Mutations in a minibinder against Wellingtonvirus dihydrofolate reductase

The target was dihydrofolate reductase from Wellingtonvirus.

Target sequence: MKITVIAAVDNQWGLGKDNKLAWRLPRDFQWFKEQTMGKMVVMGRKTFESIGSKPLPNRRNWVITRDSRNVVPAQGTEYGVGIITKPDELLLIADSWKEKEVVIIGGAEVYEMFLEHADRILITHVDTEIEGGADAVFPQFDRNLYNQRSLLHVPADDKHAHDFTVVEYTKK

Starting binder sequence: NEEIKKVERQLLKTRIDLQGFMFNRGELIDERKAGESGRSEKYYEDELAYHNKGIKMHKQMFDYLEDLKEELEAQ

A model of the two together, with the target as the first chain:
Amino acid sequence: MKITVIAAVDNQWGLGKDNKLAWRLPRDFQWFKEQTMGKMVVMGRKTFESIGSKPLPNRRNWVITRDSRNVVPAQGTEYGVGIITKPDELLLIADSWKEKEVVIIGGAEVYEMFLEHADRILITHVDTEIEGGADAVFPQFDRNLYNQRSLLHVPADDKHAHDFTVVEYTKK
Amino acid sequence: NEEIKKVERQLLKTRIDLQGFMFNRGELIDERKAGESGRSEKYYEDELAYHNKGIKMHKQMFDYLEDLKEELEAQ
Repeated sequence: MKITVIAAVDNQWGLGKDNKLAWRLPRDFQWFKEQTMGKMVVMGRKTFESIGSKPLPNRRNWVITRDSRNVVPAQGTEYGVGIITKPDELLLIADSWKEKEVVIIGGAEVYEMFLEHADRILITHVDTEIEGGADAVFPQFDRNLYNQRSLLHVPADDKHAHDFTVVEYTKK
Repeated sequence: NEEIKKVERQLLKTRIDLQGFMFNRGELIDERKAGESGRSEKYYEDELAYHNKGIKMHKQMFDYLEDLKEELEAQ
């Protein structure tokens, strides 16, 4: 079973500010869908709320939280949302469901929980700096311990305010 | 403490199985709505009934195990 971490960050490894993304990048959203479709995805409560409190379609959605009462799915969508109450439950759940890959989709606390266990880390490096600085940042990790491979570069255009580059980090 | 850990494992198993019934029910509803499978309405009625029963049974088991855990913790 493979653990993948996927995130988009600014030049300071900022994830966002005030629970909002600082950018709209359709091609990065397409990349995110490509990497998560048909897979188990794991997120925190605030990330779940940021996507509208609805499960991502065609993916097996799990929210990790110590207090399940804090997860309130949109009416009629609760059937698509599972709850993980401890990080240790992730492997048991994935094994029980025969998941070949689990994708960690945020936020910062959830990345922190699983980063050392990740088989690969997919980072979209957005060429910008969040105005006033991010209040949520991707956890620091020693990049010298990882092979780095550029997978995709998209220059700015009429639909993308910023250049971005997707980099795959895999442990040496 | 060993009895509490056993109940906690059973709670996790029950939660996993419950979510399985819930996900599969959601997929059945979406497939029926799309109308591309070639399956009959009776197929969907039977499959949804099976999954609804599984959901009900696992919710009842979860509630029982939660009550049992509380009783053990109060000892």

All structures and binding outcomes here were predicted by a computer model that rated each interface, and none was measured.

1. The first mutant, L12M, took the starting design as its template. Leu12, in the binder's first helix, lay against Glu89, Leu92 and Ile93 on a helix of the target. Predicted affinity was lower, and the template was kept. The model could not place the mutant reliably, but since methionine is also hydrophobic, the loss suggested that leucine's compact, branched shape mattered.

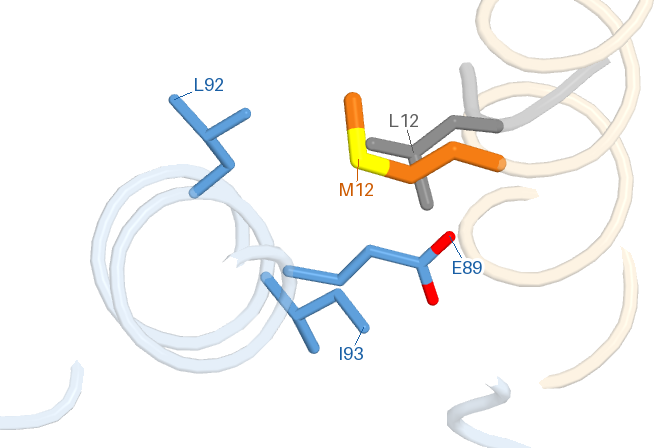
L12M beside target Glu89, Leu92 and Ile93, with the old side chain in gray, the new one in orange and the target's residues in blue. Throughout, dashed lines are the polar contacts of just the one model drawn; the description keeps to bonds found in a majority of the models.

2. R15I replaced an arginine one turn along the same helix, which formed a salt bridge with target Glu89 and a hydrogen bond to the backbone of target Ile83. Predicted binding was much weaker, and no dependable arrangement of the complex emerged. Isoleucine's side chain has neither a charge nor a hydrogen-bond donor, so the loss of both polar links was the likely cause.

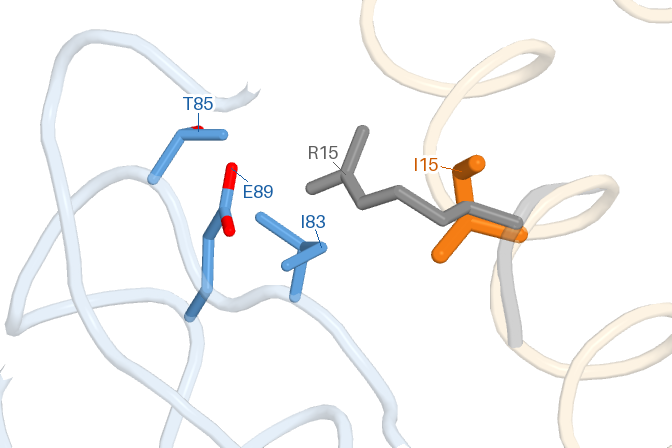
R15I laid onto the template's pose, with target Ile83, Thr85 and Glu89.

3. In M22V, valine took the place of a first-helix methionine that rested on Tyr79, in a loop of the target. By the model, this mutant was far less likely to bind, and its position on the target was uncertain. Valine is shorter and branches close to the backbone, so it may have fallen short of the loop or suited the helix poorly.

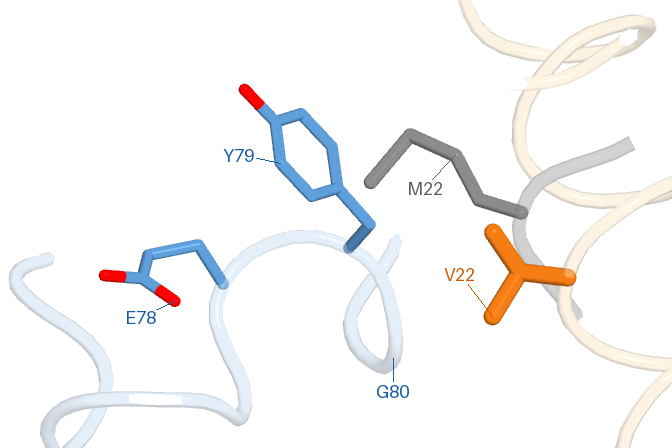
M22V near target Glu78, Tyr79 and Gly80.

4. F23I altered the next binder residue, whose ring touched Arg60, Trp62, Gly80 and Trp97 of the target. The mutant was greatly inferior by the score and yielded no trustworthy contacts. Hydrophobicity alone appeared insufficient here, perhaps because a flat aromatic ring fits among arginine and tryptophan side chains better than a branched aliphatic group does.

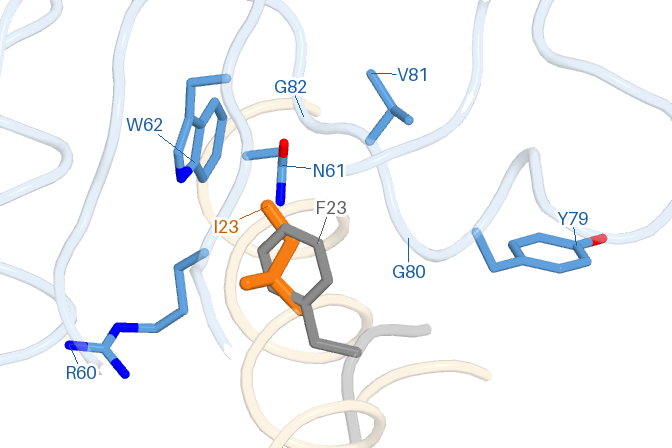
F23I with target Arg60, Trp62 and the stretch from Tyr79 to Gly82.

5. R15L returned to the binder arginine that bridged target Glu89 and the Ile83 backbone. Predicted affinity was far lower, with no well-defined complex. Leucine favors helices more than isoleucine does, so the similar result pointed to the missing polar contacts more than to strain in the helix.

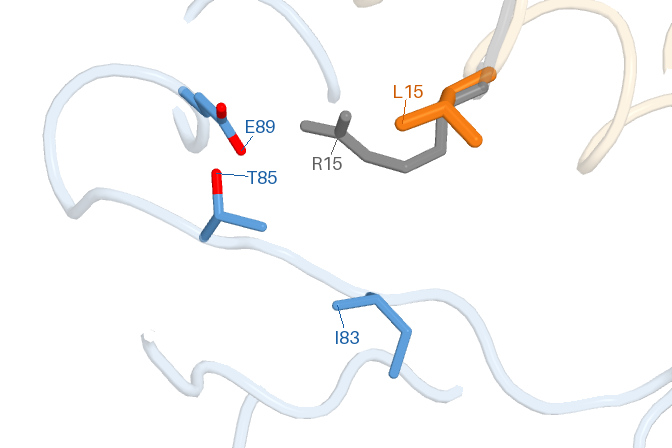
R15L superimposed on the template's pose, beside target Ile83, Thr85 and Glu89.

6. F23N put a small amide where the binder's phenylalanine had met target Arg60, Trp62, Gly80 and Trp97. Predicted binding was weaker, and the model settled on no clear placement. Removal of the ring again seemed responsible, although the contacts did not explain why asparagine cost less than isoleucine.

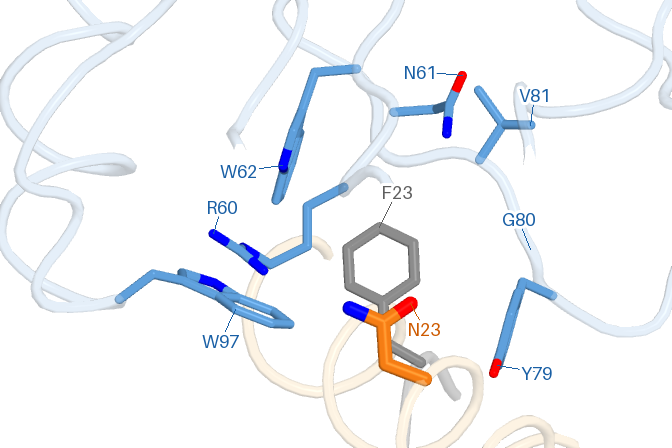
F23N among target Arg60, Trp62, Tyr79, Gly80 and Trp97.

7. With L12H, histidine replaced the binder leucine lying against target Glu89, Leu92 and Ile93. The model rated this mutant much less likely to bind and gave it no reliable position. A rigid, polar ring was probably a poor partner for the two aliphatic target residues, and together with L12M this suggested that both shape and hydrophobicity counted.

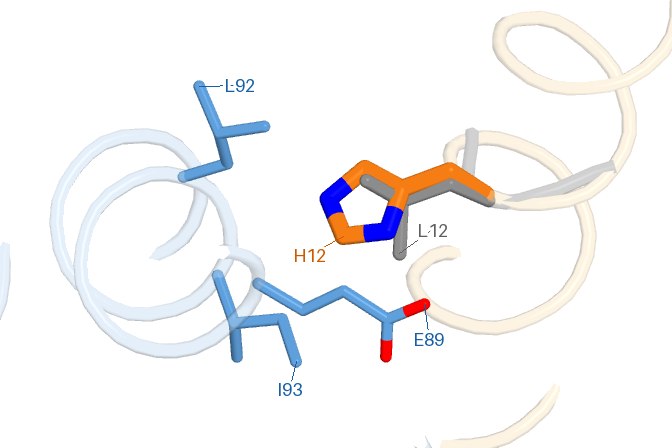
L12H laid onto the template's pose, facing target Glu89, Leu92 and Ile93.

8. R25E reversed the charge of a first-helix arginine that leaned on target Tyr79. The mutant proved inferior by the score, and its contacts could not be assigned with confidence. Glutamate offers a shorter chain to lay along a tyrosine ring, and its negative charge is less suited to an aromatic face. Either difference could have contributed.

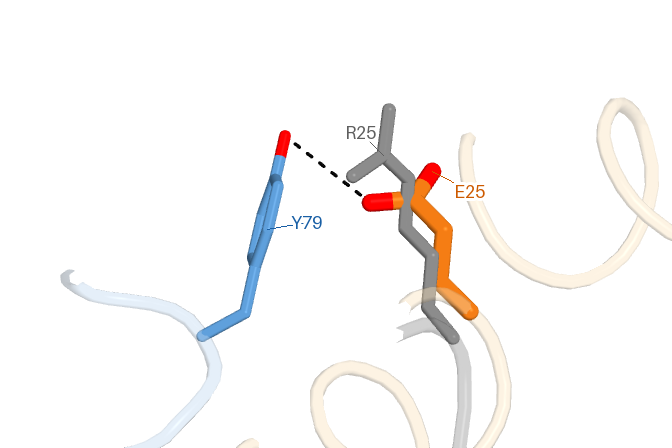
R25E next to target Tyr79.

9. R15F placed an aromatic ring at the binder position that had bonded to target Glu89 and Ile83. Predicted binding was far weaker, again without a credible bound structure. Three hydrophobic side chains of different shapes had now fared alike, which strengthened the inference that this site depended on arginine's charge and hydrogen bonding.

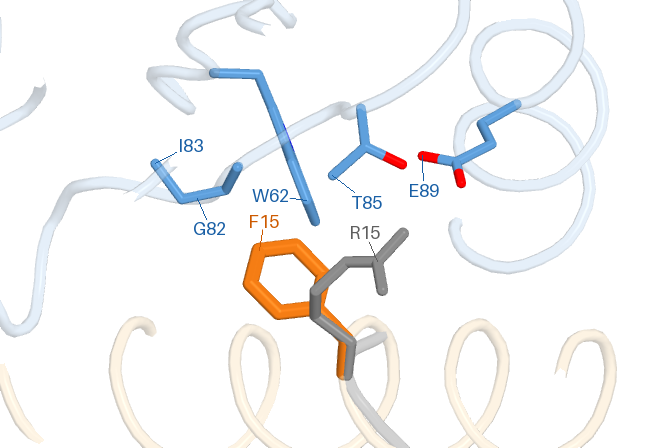
R15F overlaid on the template's pose, with target Trp62, Gly82, Ile83, Thr85 and Glu89.

10. I16M changed a first-helix isoleucine that nestled against target Ile93, Ser96 and Trp97. Predicted affinity was lower, so the starting design remained the template. The mutant's placement was too uncertain to show a cause, but the longer methionine may have lacked room against the target helix.

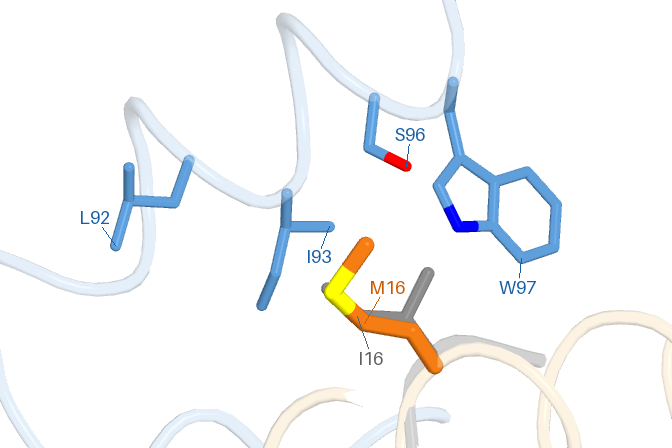
I16M beside target Leu92, Ile93, Ser96 and Trp97.

11. R25K exchanged the binder arginine resting on target Tyr79 for lysine. Predicted affinity was essentially unchanged, and the mutation was not carried forward. Lys25 still lay against Tyr79 and also hydrogen-bonded to it, while binder Leu12 lost touch with target Ile93, and binder Ile55, in the second helix, with Tyr79. These changes may have offset one another. Set beside R25E, the result suggested that a long, positive side chain suited the position.

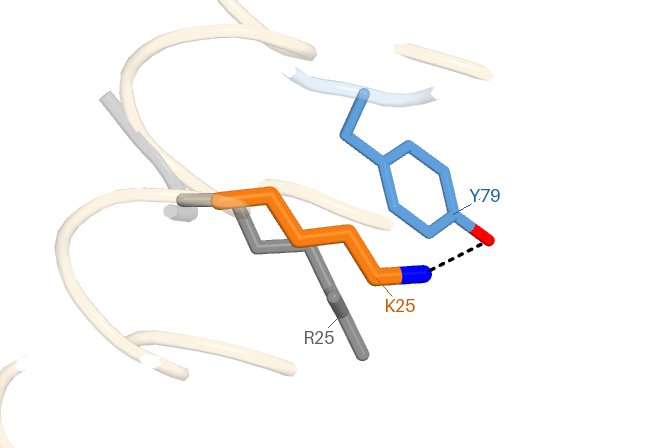
R25K next to target Tyr79.

12. I16S introduced a small hydroxyl side chain where the binder's isoleucine had contacted target Ile93, Ser96 and Trp97. Predicted binding was stronger, and this mutant became the template. Ser16 traded that packing for a hydrogen bond to Trp97, and the binder shifted on the target. Its Arg15 now also lay against Ile83, its Met22 moved from Tyr79 to Gly80, and the backbone of its Gly26 gained a hydrogen bond to Tyr79, while its Phe23 parted from Trp62 and Gly80. A smaller residue plausibly allowed a better seating, consistent with the result for methionine, though the effects of the new bond and the shift could not be separated.

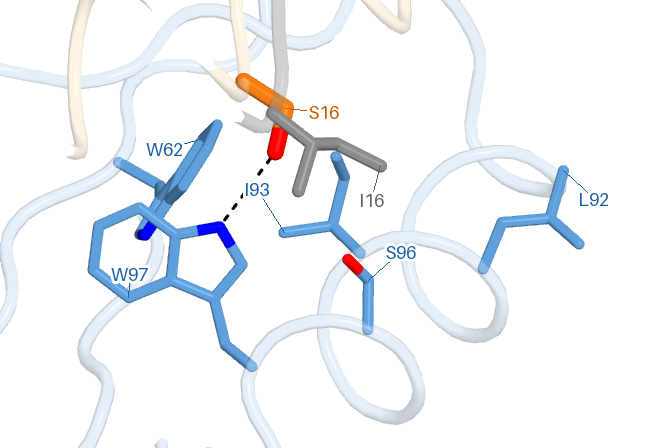
I16S with target Trp62, Leu92, Ile93, Ser96 and Trp97.

13. M22A, made on the template carrying Ser16, shortened the binder methionine that now touched target Gly80. The mutant was far inferior by the score and could not be positioned with any certainty. As with valine earlier, the side chain was probably too short to reach the loop, where glycine offered no side chain to close the gap.

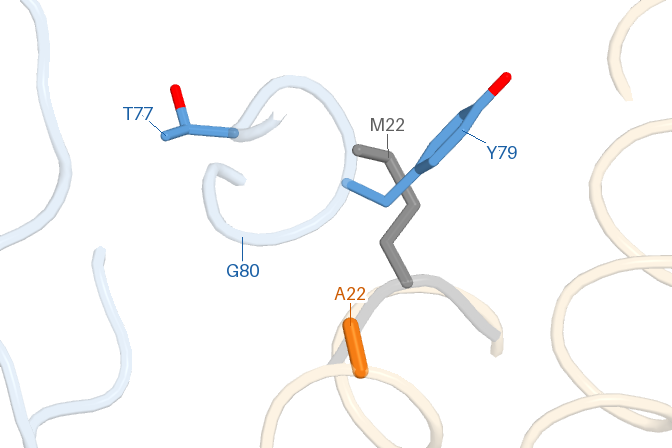
M22A near target Thr77, Tyr79 and Gly80.

14. Q19F replaced a first-helix glutamine that contacted target Trp62, Gly80, Val81, Gly82 and Trp97 and hydrogen-bonded to the backbone of Tyr79, Val81 and Gly82. Predicted affinity was higher, and Phe19 joined Ser16 in the template. The ring gave up those hydrogen bonds but kept all the packing partners and added target Arg60. Binder Phe23 also gained a backbone-to-backbone hydrogen bond with Tyr79. A surface made of tryptophans and glycines apparently suited a broad, flat ring well enough to outweigh the lost amide bonds.

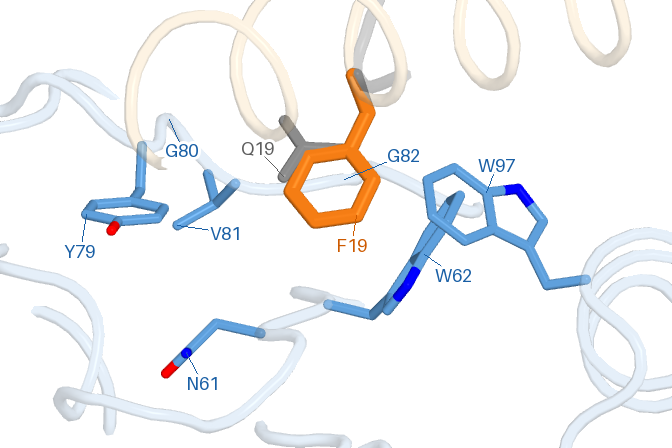
Q19F among target Trp62, Trp97 and the stretch from Tyr79 to Gly82.

15. G26I added a side chain to the first-helix glycine whose backbone hydrogen-bonded to target Tyr79. By the model, binding became far less likely, and no convincing complex was found. Glycine probably let the tyrosine approach the binder's backbone closely, in space that isoleucine would have filled.

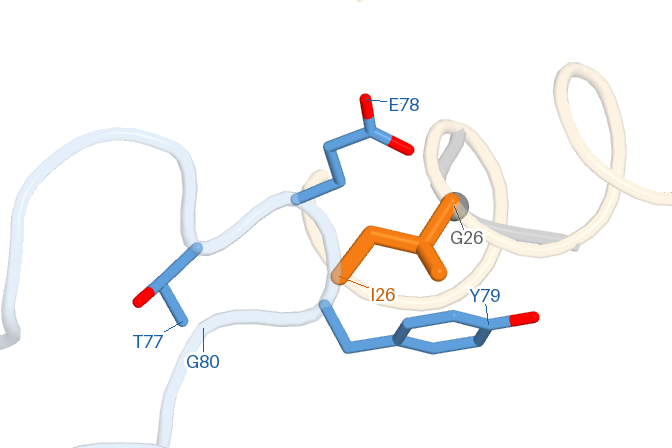
G26I laid onto the template's pose, with target Thr77, Glu78, Tyr79 and Gly80.

16. F23W enlarged the binder residue that, in this template, touched target Arg60 and Tyr79 and shared a backbone hydrogen bond with the latter. The mutant was about equal by the score, and phenylalanine was retained. Trp23 kept both packing partners and reached target Arg59, but lacked the backbone bond. Compared with isoleucine and asparagine, tried on the starting design, this supported a preference for an aromatic ring, with no evident benefit from a larger one.

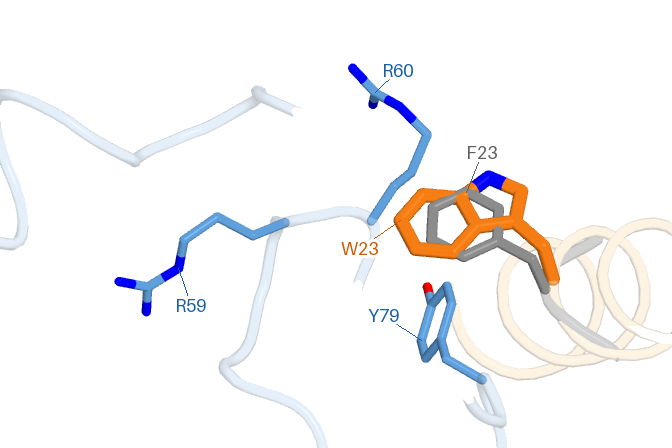
F23W beside target Arg59, Arg60 and Tyr79.

17. M22Q substituted glutamine for the binder methionine lying on target Gly80. This mutant was more likely to bind, by the model, and was adopted. Gln22 touched the same glycine, so the contacts did not explain the gain. Unlike valine and alanine, glutamine has roughly methionine's reach, and its polar tip may have been better suited to the surroundings of the loop.

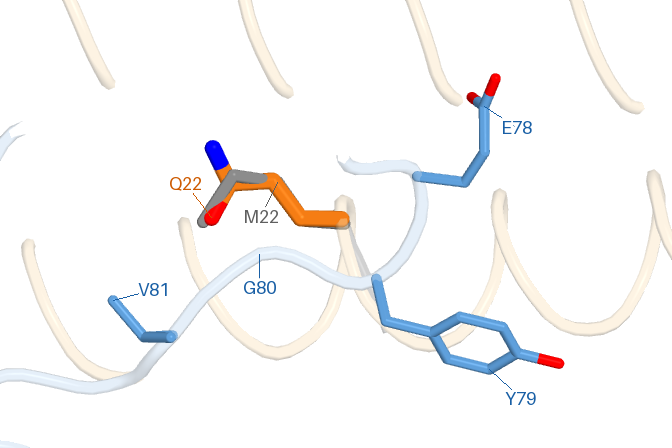
M22Q near target Glu78, Tyr79, Gly80 and Val81.

The best design carried I16S, Q19F and M22Q, and its predicted binding was far stronger than that of the starting design, with a confidently modelled interface.

Final binder sequence: NEEIKKVERQLLKTRSDLFGFQFNRGELIDERKAGESGRSEKYYEDELAYHNKGIKMHKQMFDYLEDLKEELEAQ

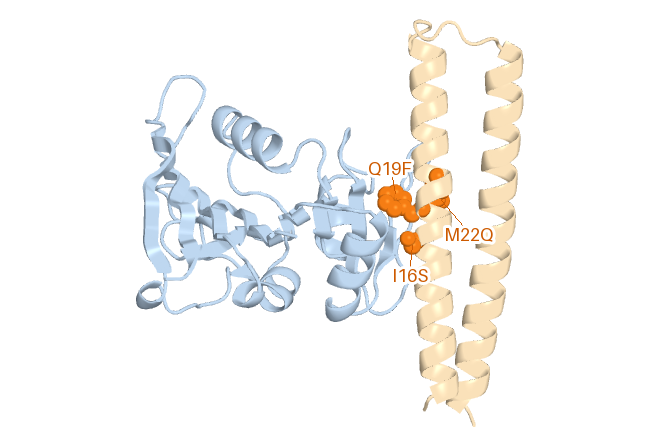
The whole final complex, with the target in pale blue, the binder in pale orange and the side chains changed by I16S, Q19F and M22Q as orange spheres.

Taken together, the predictions favored a binder whose first helix spanned the target's helix from Glu89 to Trp97 and its segment from Tyr79 to Ile83. Against the target helix, they favored leucine at binder position 12, arginine at 15 to link Glu89 with the Ile83 backbone, and a small hydrogen-bonding serine at 16 facing Trp97. Further along, they favored phenylalanine at 19 among the target's tryptophans and glycines, a long side chain at 22, preferably glutamine, and an aromatic ring at 23 near Arg60. Around target Tyr79, arginine and lysine served about equally at 25, and glycine was preferred at 26.

The final model also held contacts that no mutant tested. Binder Glu8 paired with target Lys86, and binder Glu27 and Asp30 met Tyr79. From the second helix, Phe62 and Glu66 engaged target Ser68 and Arg69, while Asp67 and Glu70 formed salt bridges with Arg69.

The substitutions to avoid, by these predictions, were above all hydrophobic residues at 15, short ones at 22, histidine at 12 and isoleucine at 23 or 26. Methionine at 12 or 16, asparagine at 23 and glutamate at 25 carried smaller but clear predicted costs.